Mutating a minibinder against the response regulator DrrA

A phenylalanine sits in a loop of our target, the response regulator DrrA from Bacteroidota, offering a partner both its ring and its backbone. Beside it runs a helix rich in isoleucine and leucine, with acidic residues at one end and a lysine at the other. Our binder is a helical miniprotein of 88 residues. Every structure and outcome here comes from computation, and none has been measured in the laboratory.

Target sequence: MKKKVLLCDNDPDIIEIVSLILSGKGFQVFISTNCEEVPQKIDKYDPDLIIMDLWIPEMGGEKATVLLKNTPKYQDIPVIILSANNEIENISKRSGADGFIAKPFEIKELVDKINSYINGGAK

Starting binder: HLIAGHTFEELYEMAGGNRESALVLVLLYGLIDGASAEDQAKAKESKEEIKRVRKKFLRLLRKIGASQKDINKAIKIADEVEKRFDNQ

Folding the sequences together gives this model.
């Protein structure tokens, strides 16, 4: 059974390349292009992990992560923040994100991080 | 005939039913799994198609902020694929 990743990003190029990387590694990928749709997408697809872009409209990935982690139905789903922001570690800690990937990154780093959360903690 | 354990038809479906995206995925396997240039050339693309796919592959990698190490590997992979096609 394929593990499911919800990618929260509104840039079509980012969506395409990340989806290709993850699909190539055996993940099923679903997309949310804004924060308002994230709960609906979670309810519909039941993802094992969420990748959250910080610049996703409208509230941004930090606030969206806070809301997910403060909602009992969603709080146990791993959230990884993906960003070039040099405060990404602090943003991840205060939002309650389970991890982060700082740009620039090696593609193997992205895949390994996702596998570690899905295989080690997704239930 | 398999590319990183998949038929090209499987890769096509994985890429959302888009041939150029599937060919980008083939190049991605060279980067993330070390798939050989020979396996990648077996996707039966034309010379013009290889050049378009190369441009798209590199543009997308730069867009996600891939490391310079991965960009350099991607360039080498794409050059090797073009070179093998030129020998046909």
């Amino acid at each position: 059974m394929k593990k499911k990743v919800l990618l929260c990003d509104n840039d079509p190029d980012i969506i395409e390349i990340v989806s290709l990387i993850l699909s190539g590694k055996g993940f099923q990928v679903f997309i949310s292009t804004n924060c308002e749709e994230v709960p609906q997408k979670i309810d519909k697809y039941d993802p094992d992990l969420i990748i959250m872009d910080l610049w996703i409209p409208e509230m941004g990935g930090e606030k969206a992560t806070v809301l997910l982690k403060n909602t009992p139905k969603y709080q146990d789903i791993p959230v990884i923040i993906l960003s070039a922001n040099n405060e990404i570690e602090n943003i991840s800690k205060r939002s309650g994100a389970d991890g982060f990937i700082a740009k620039p990154f090696e593609i193997k780093e992205l895949v390994d991080k996702i596998n570690s959360y899905i295989n080690g903690g997704a239930k | 005939h398999l590319i990183a354990g998949h038929t090209f038809e499987e890769l096509y479906e994985m890429a959302g039913g888009n041939r150029e995206s599937a060919l980008v995925l083939v190049l991605l396997y060279g980067l993330i799994d070390g798939a050989s240039a020979e396996d990648q050339a077996k996707a039966k693309e034309s010379k013009e198609e290889i050049k378009r796919v190369r441009k798209k592959f590199l543009r997308l990698l730069r867009k996600i902020g891939a490391s310079q190490k991965d960009i350099n590997k991607a360039i080498k992979i794409a050059d090797e694929v073009e070179k093998r096609f030129d020998n046909q």

Each mutant is made from the incumbent, the best design so far, and compared with it. Mutations are always in the binder, and the starting sequence is the first incumbent.

1. What happens when I64Q puts a polar amide at the end of helix 4? Result: computed binding goes down sharply. The binder's I64 rests against the target's I14, I17 and F105, whereas the glutamine mutant cannot be placed on the target with confidence. An amide probably finds too few hydrogen-bond partners in that oily patch to repay the loss of its water. I64 stays.

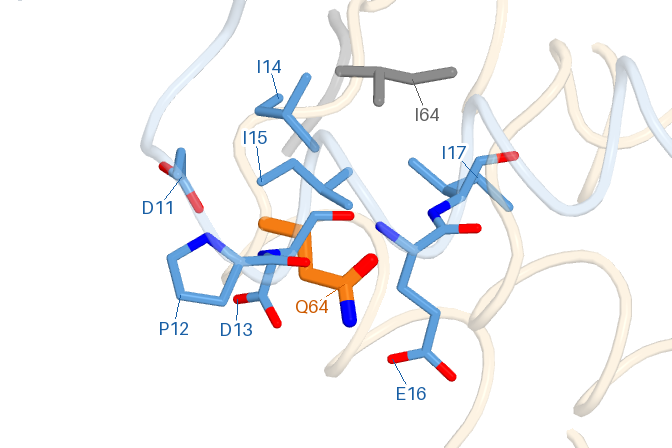
I64Q laid onto the earlier design's pose, with the old side chain gray, the new one orange, and target residues including I14 and I17 blue. The close-ups each come from a single predicted structure, whose polar contacts are dashed; the text follows the consensus of the predictions, so the two can differ.

2. Can the loop after helix 4 take on a side chain, as in G65L? Result: the mutant is far less likely to bind, by the model. G65 forms a backbone-to-backbone hydrogen bond with the target's F105, and with leucine no reliable complex emerges. Glycine may permit a turn, or a closeness of approach, that leucine cannot manage.

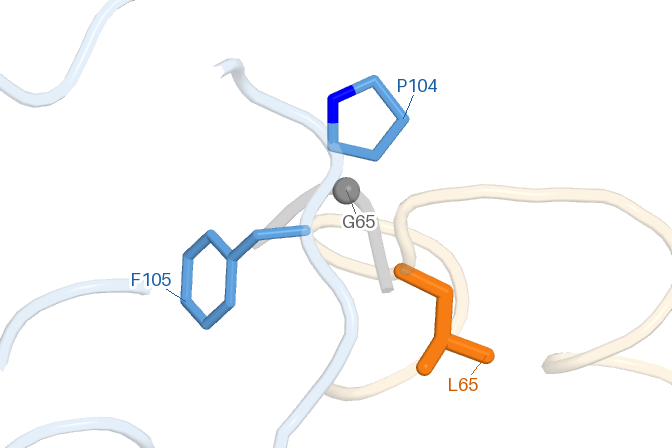
G65L beside target residues P104 and F105.

3. What does a negative charge on helix 2, I32E, do? Result: the modelled interface deteriorates. I32 touches the target's K25 and I107. Glutamate stays against K25 and forms a salt bridge with it, but gives up I107, while the binder's D33 loses its own bridge to K25. The mutant seems merely to exchange one ion pair for another, at the price of a hydrophobic contact.

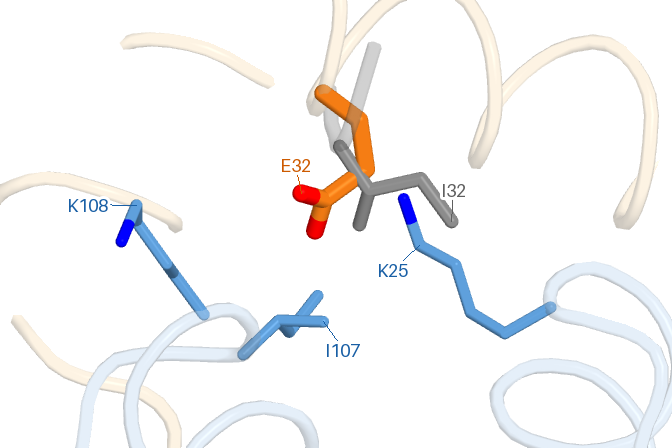
I32E with the target's K25, I107 and K108.

4. How does a positive charge on helix 4, L60R, fare? Result: it underperforms badly in silico. L60 lies across the target's D13, E16 and I17. Those acids might seem to invite arginine, yet the mutant has no dependable binding position. Leucine probably serves to cover I17 and the carbon portions of the acidic side chains, a job poorly suited to a charged group.

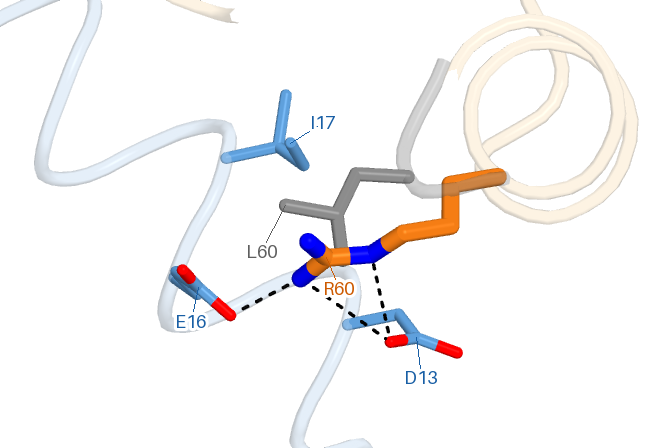
L60R near target residues D13, E16 and I17.

5. And what of L60I, which swaps leucine for its isomer? Result: computed binding falls steeply. In place of leucine's fit against the target's D13, E16 and I17, we get only an uncertain arrangement. Hydrophobicity alone is evidently insufficient. Isoleucine branches nearer the backbone, and together with the arginine mutant it suggests that leucine's particular shape matters. L60 is kept.

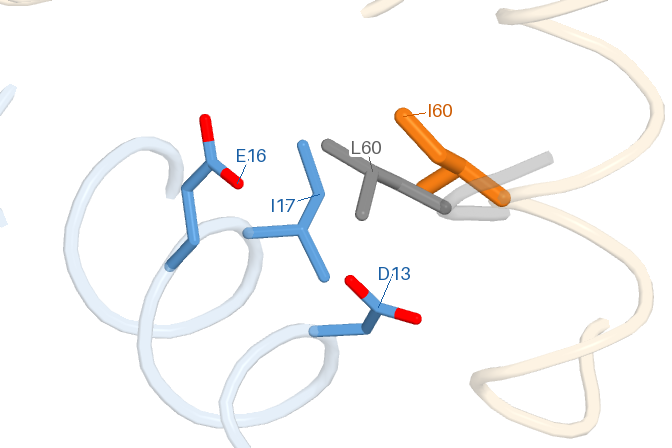
L60I with the target's D13, E16 and I17.

6. Does it matter which basic residue helix 4 carries, as we test with K56R? Result: the mutant is less likely to bind, by the model. Arginine bridges to the target's E16 just as lysine does, while elsewhere the binder's L31 loses touch with the target's I107. A small shift in seating is possible, but the contacts give no clear explanation.

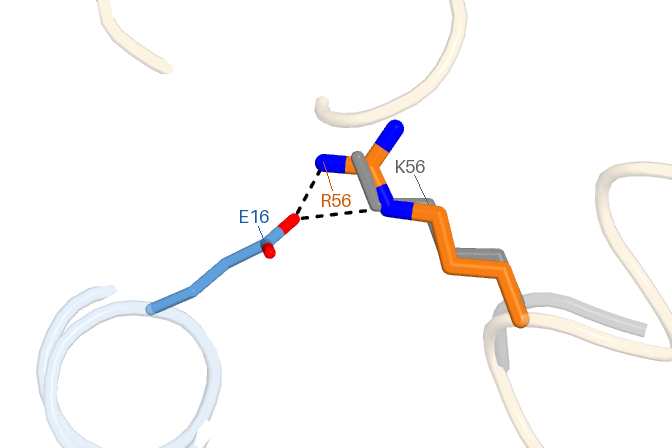
K56R and the target's E16.

7. Suppose L61A trims a helix 4 side chain to a methyl group: what follows? Result: the modelled interface deteriorates greatly. Leucine presses on the target's I17, which alanine hardly reaches. The binder's L25 gains contact with the target's G24, but its L28, L31 and S67 stop packing against the target's L20, I107 and E106, respectively. Leucine's bulk may both cover I17 and brace the surrounding binding face.

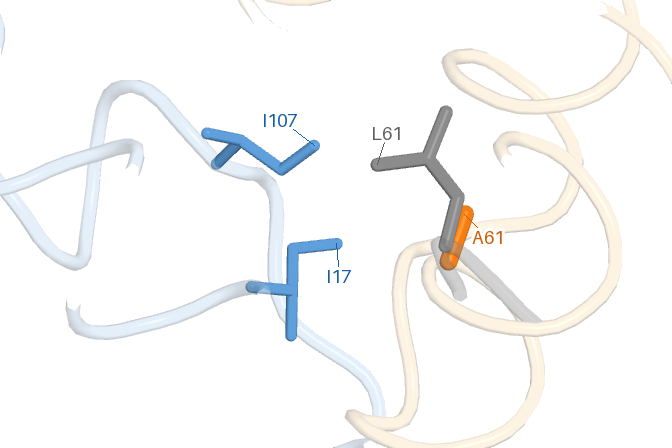
L61A with target residues I17 and I107.

8. What if I64V removes a single carbon at the end of helix 4? Result: computed binding goes up. Valine meets the same target residues as isoleucine, namely I14, I17 and F105, so the contacts alone do not explain the gain. Perhaps the smaller branched side chain settles more comfortably while remaining nonpolar. This mutant becomes the incumbent, and V64 is carried forward.

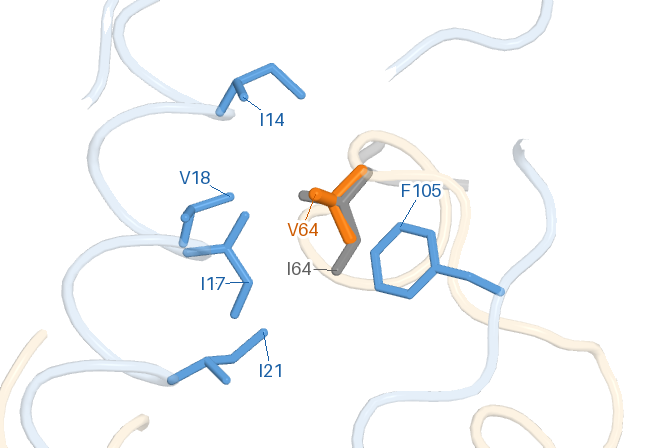
I64V among the target's I14, I17, V18, I21 and F105.

9. How does helix 2 respond to an aromatic ring, L28Y? Result: the mutant underperforms by a wide margin in silico. L28 nestles against the target's I17, L20 and I21. Tyrosine touches the target's I21 and I107 and hydrogen-bonds to the I21 backbone, but leaves I17 and L20. The binder's L31 and I32 lose contacts too. The new bond apparently cannot make up for the disturbed packing.

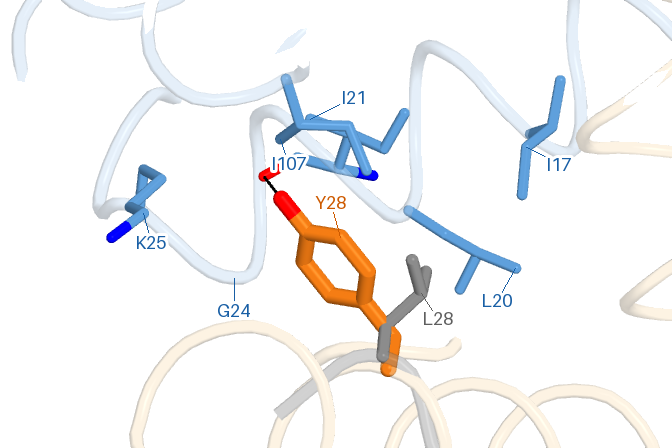
L28Y with target residues including I17, L20, I21 and I107.

10. What does tyrosine do on helix 4, in V64Y? Result: by the model, binding becomes far less likely. Valine tucks against the target's I14, I17 and F105, but the tyrosine mutant finds no convincing placement. Taken with glutamine and isoleucine, this points to a confined, nonpolar space that best suits a compact side chain. V64 remains.

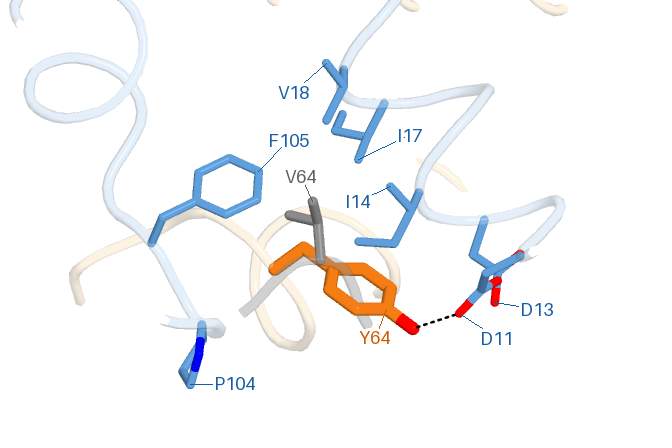
V64Y near target residues including I14, I17 and F105.

11. What comes of a long, basic side chain in the loop before helix 5, S67K? Result: computed binding is essentially unchanged. Like serine, lysine makes a backbone hydrogen bond with the target's F105 and touches E106. It adds packing against the target's P104 and F105, and the binder's K69 picks up a salt bridge to E106. The backbone bond, available to either residue, may be what counts here. The incumbent keeps S67.

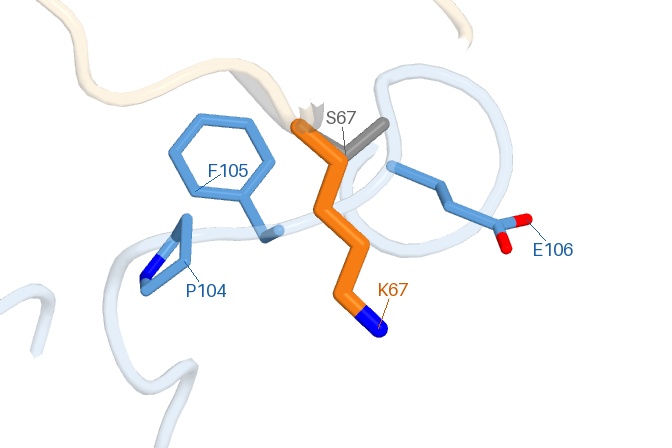
S67K alongside the target's P104, F105 and E106.

12. What if D70R reverses a charge on helix 5? Result: computed binding drops a long way. In the incumbent, D70 lies against the target's I107 and hydrogen-bonds to its backbone, whereas the arginine mutant yields no trustworthy complex. A short carboxylate can accept a hydrogen bond from a backbone NH. Arginine's side chain cannot, which plausibly accounts for the loss.

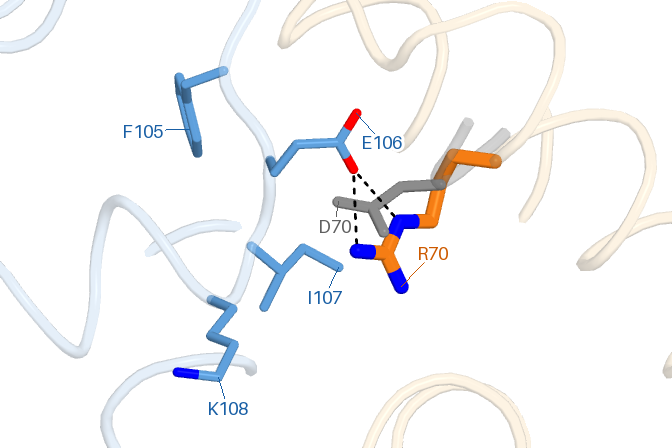
D70R with target residues F105, E106, I107 and K108.

13. Does lengthening an acid farther along helix 5, D86E, make a difference? Result: the mutant performs about as well as the incumbent in silico. Neither residue has a lasting contact with the target. Elsewhere, the binder's K69 gains a bridge to the target's E106, and the binder's I32 slips off the target's G24, with no evident net effect. D86 stays.

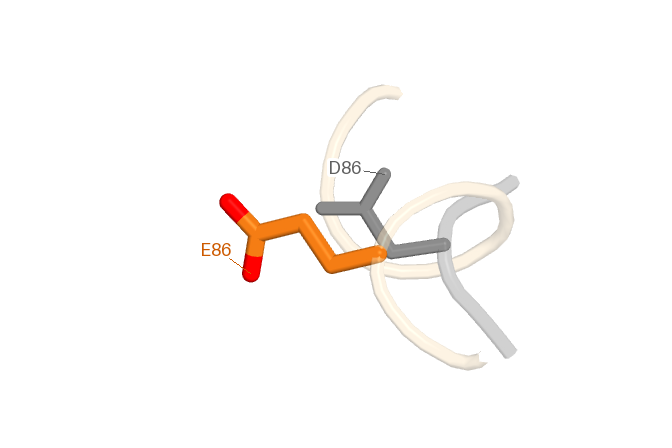
D86E, with no target residue near enough to be drawn.

14. How does a large indole on helix 5, D70W, compare? Result: the modelled interface deteriorates severely. Tryptophan leans on the target's E106 and lacks aspartate's hydrogen bond to the I107 backbone. The binder's I32 takes over from L31 in touching I107, but loses its packing on the target's G24 and its backbone bond to K25. Extra surface seems a poor substitute for a well-placed polar bond.

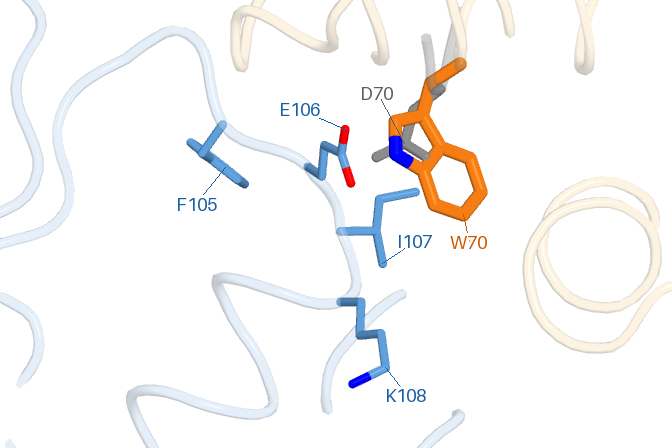
D70W beside the target's F105, E106, I107 and K108.

15. What about a larger hydrophobic residue on helix 2, L25F? Result: the mutant is much less likely to bind, by the model. Phenylalanine keeps leucine's contact with the target's L20 and extends to G24. However, the binder's V24 leaves L20, and its I32 loses both the G24 contact and the backbone bond to the target's K25. The ring may crowd out its neighbours, a cost that a new bridge from the binder's K69 to the target's E106 does not offset.

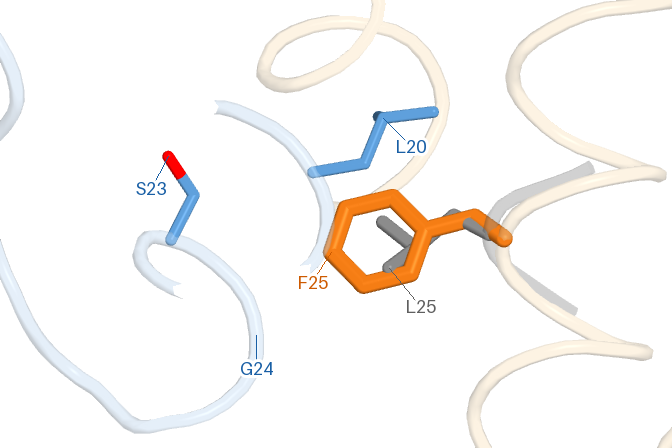
L25F with target residues L20, S23 and G24.

16. What does an isomer swap in helix 1, L11I, bring? Result: the mutant outperforms the incumbent in silico. Neither side chain makes steady contact with the target, and the only interface change is the loss of the bridge between the binder's D33 and the target's K25. The contacts do not explain the gain, though altered packing within the binder could. I11 joins V64 in the new incumbent.

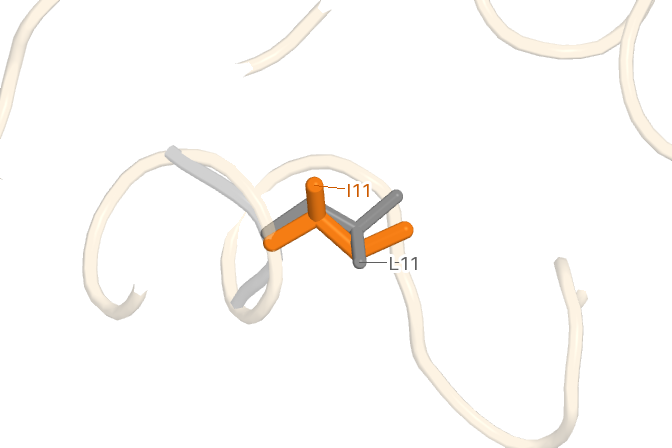
L11I, with no target residue within drawing range.

17. What happens when K44F replaces a charge with a ring in a binder loop? Result: computed binding goes up. Neither lysine nor phenylalanine consistently touches the target, and no contacts change elsewhere. The ring might steady the binder's own fold, but that is conjecture. The incumbent now carries F44 along with I11 and V64.

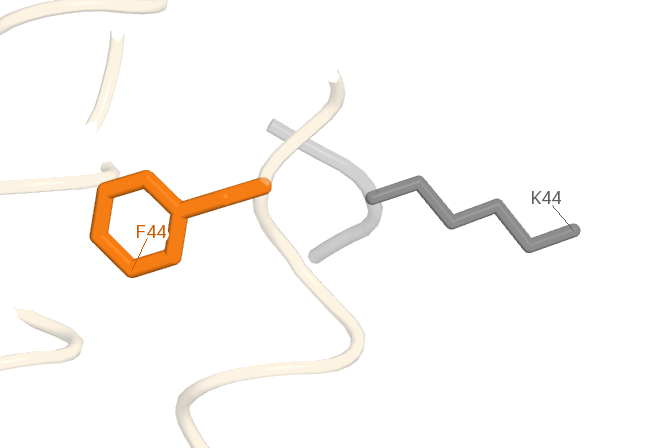
K44F, with no target residue close enough to show.

18. How does D70W fare with I11 and F44 in place? Result: it underperforms in silico, though by less than it did against the earlier incumbent. Tryptophan now touches the target's E106 and I107 and hydrogen-bonds to E106, while the binder's S67 trades packing on E106 for a hydrogen bond. Aspartate's bond to the I107 backbone is again missing. Neither tryptophan nor arginine offers a side-chain acceptor, which may be their shared weakness. D70 is retained.

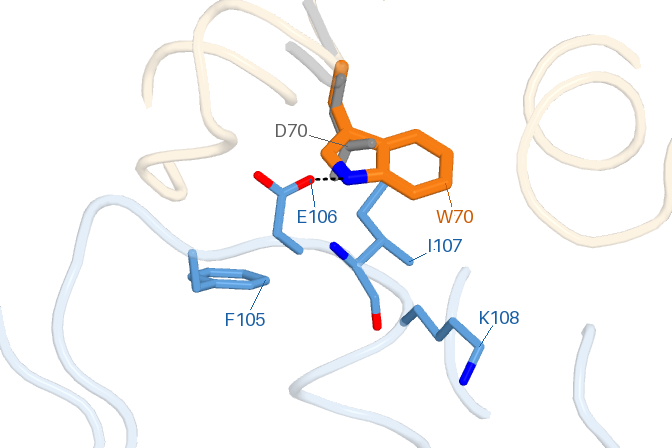
D70W with target residues F105, E106, I107 and K108.

The best design overall combines L11I, K44F and I64V. Its computed binding is far above that of the starting binder, and its interface is predicted with confidence.

Final binder: HLIAGHTFEEIYEMAGGNRESALVLVLLYGLIDGASAEDQAKAFESKEEIKRVRKKFLRLLRKVGASQKDINKAIKIADEVEKRFDNQ

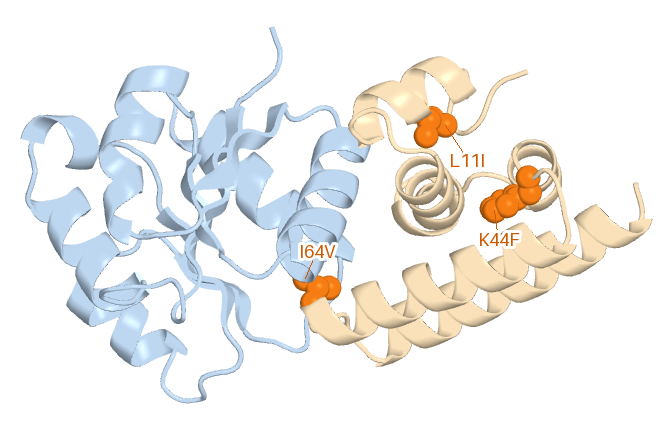
The whole final complex, with the target pale blue, the binder pale orange, and the side chains changed by L11I, K44F and I64V as orange spheres.

What, then, does DrrA want from a binder? The predictions favor closely fitted aliphatic side chains over the target's I14, I17, L20, I21 and F105: leucines at binder positions 25, 28, 60 and 61, and a compact valine at 64. Isoleucine is preferred to glutamate at binder position 32. Along the target's F105 to I107, they favor hydrogen bonds to the backbone, supplied by glycine at 65, the main chain of either serine or lysine at 67, and aspartate at 70. At the rim, the binder's K56, R59 and K63 pair with the acidic cluster of target residues D11, D13 and E16, although only position 56 is tested, and lysine is preferred there. Away from the interface, the binder's I11 and F44 help for reasons that remain uncertain.

The same predictions advise against polar or charged groups in the hydrophobic patch, aromatic rings at binder positions 25, 28 or 64, a branch near the backbone at 60, a shortened side chain at 61, and bulk at 65 or 70. An added salt bridge or hydrogen bond is no guarantee of better computed binding, so always ask which existing contacts it displaces.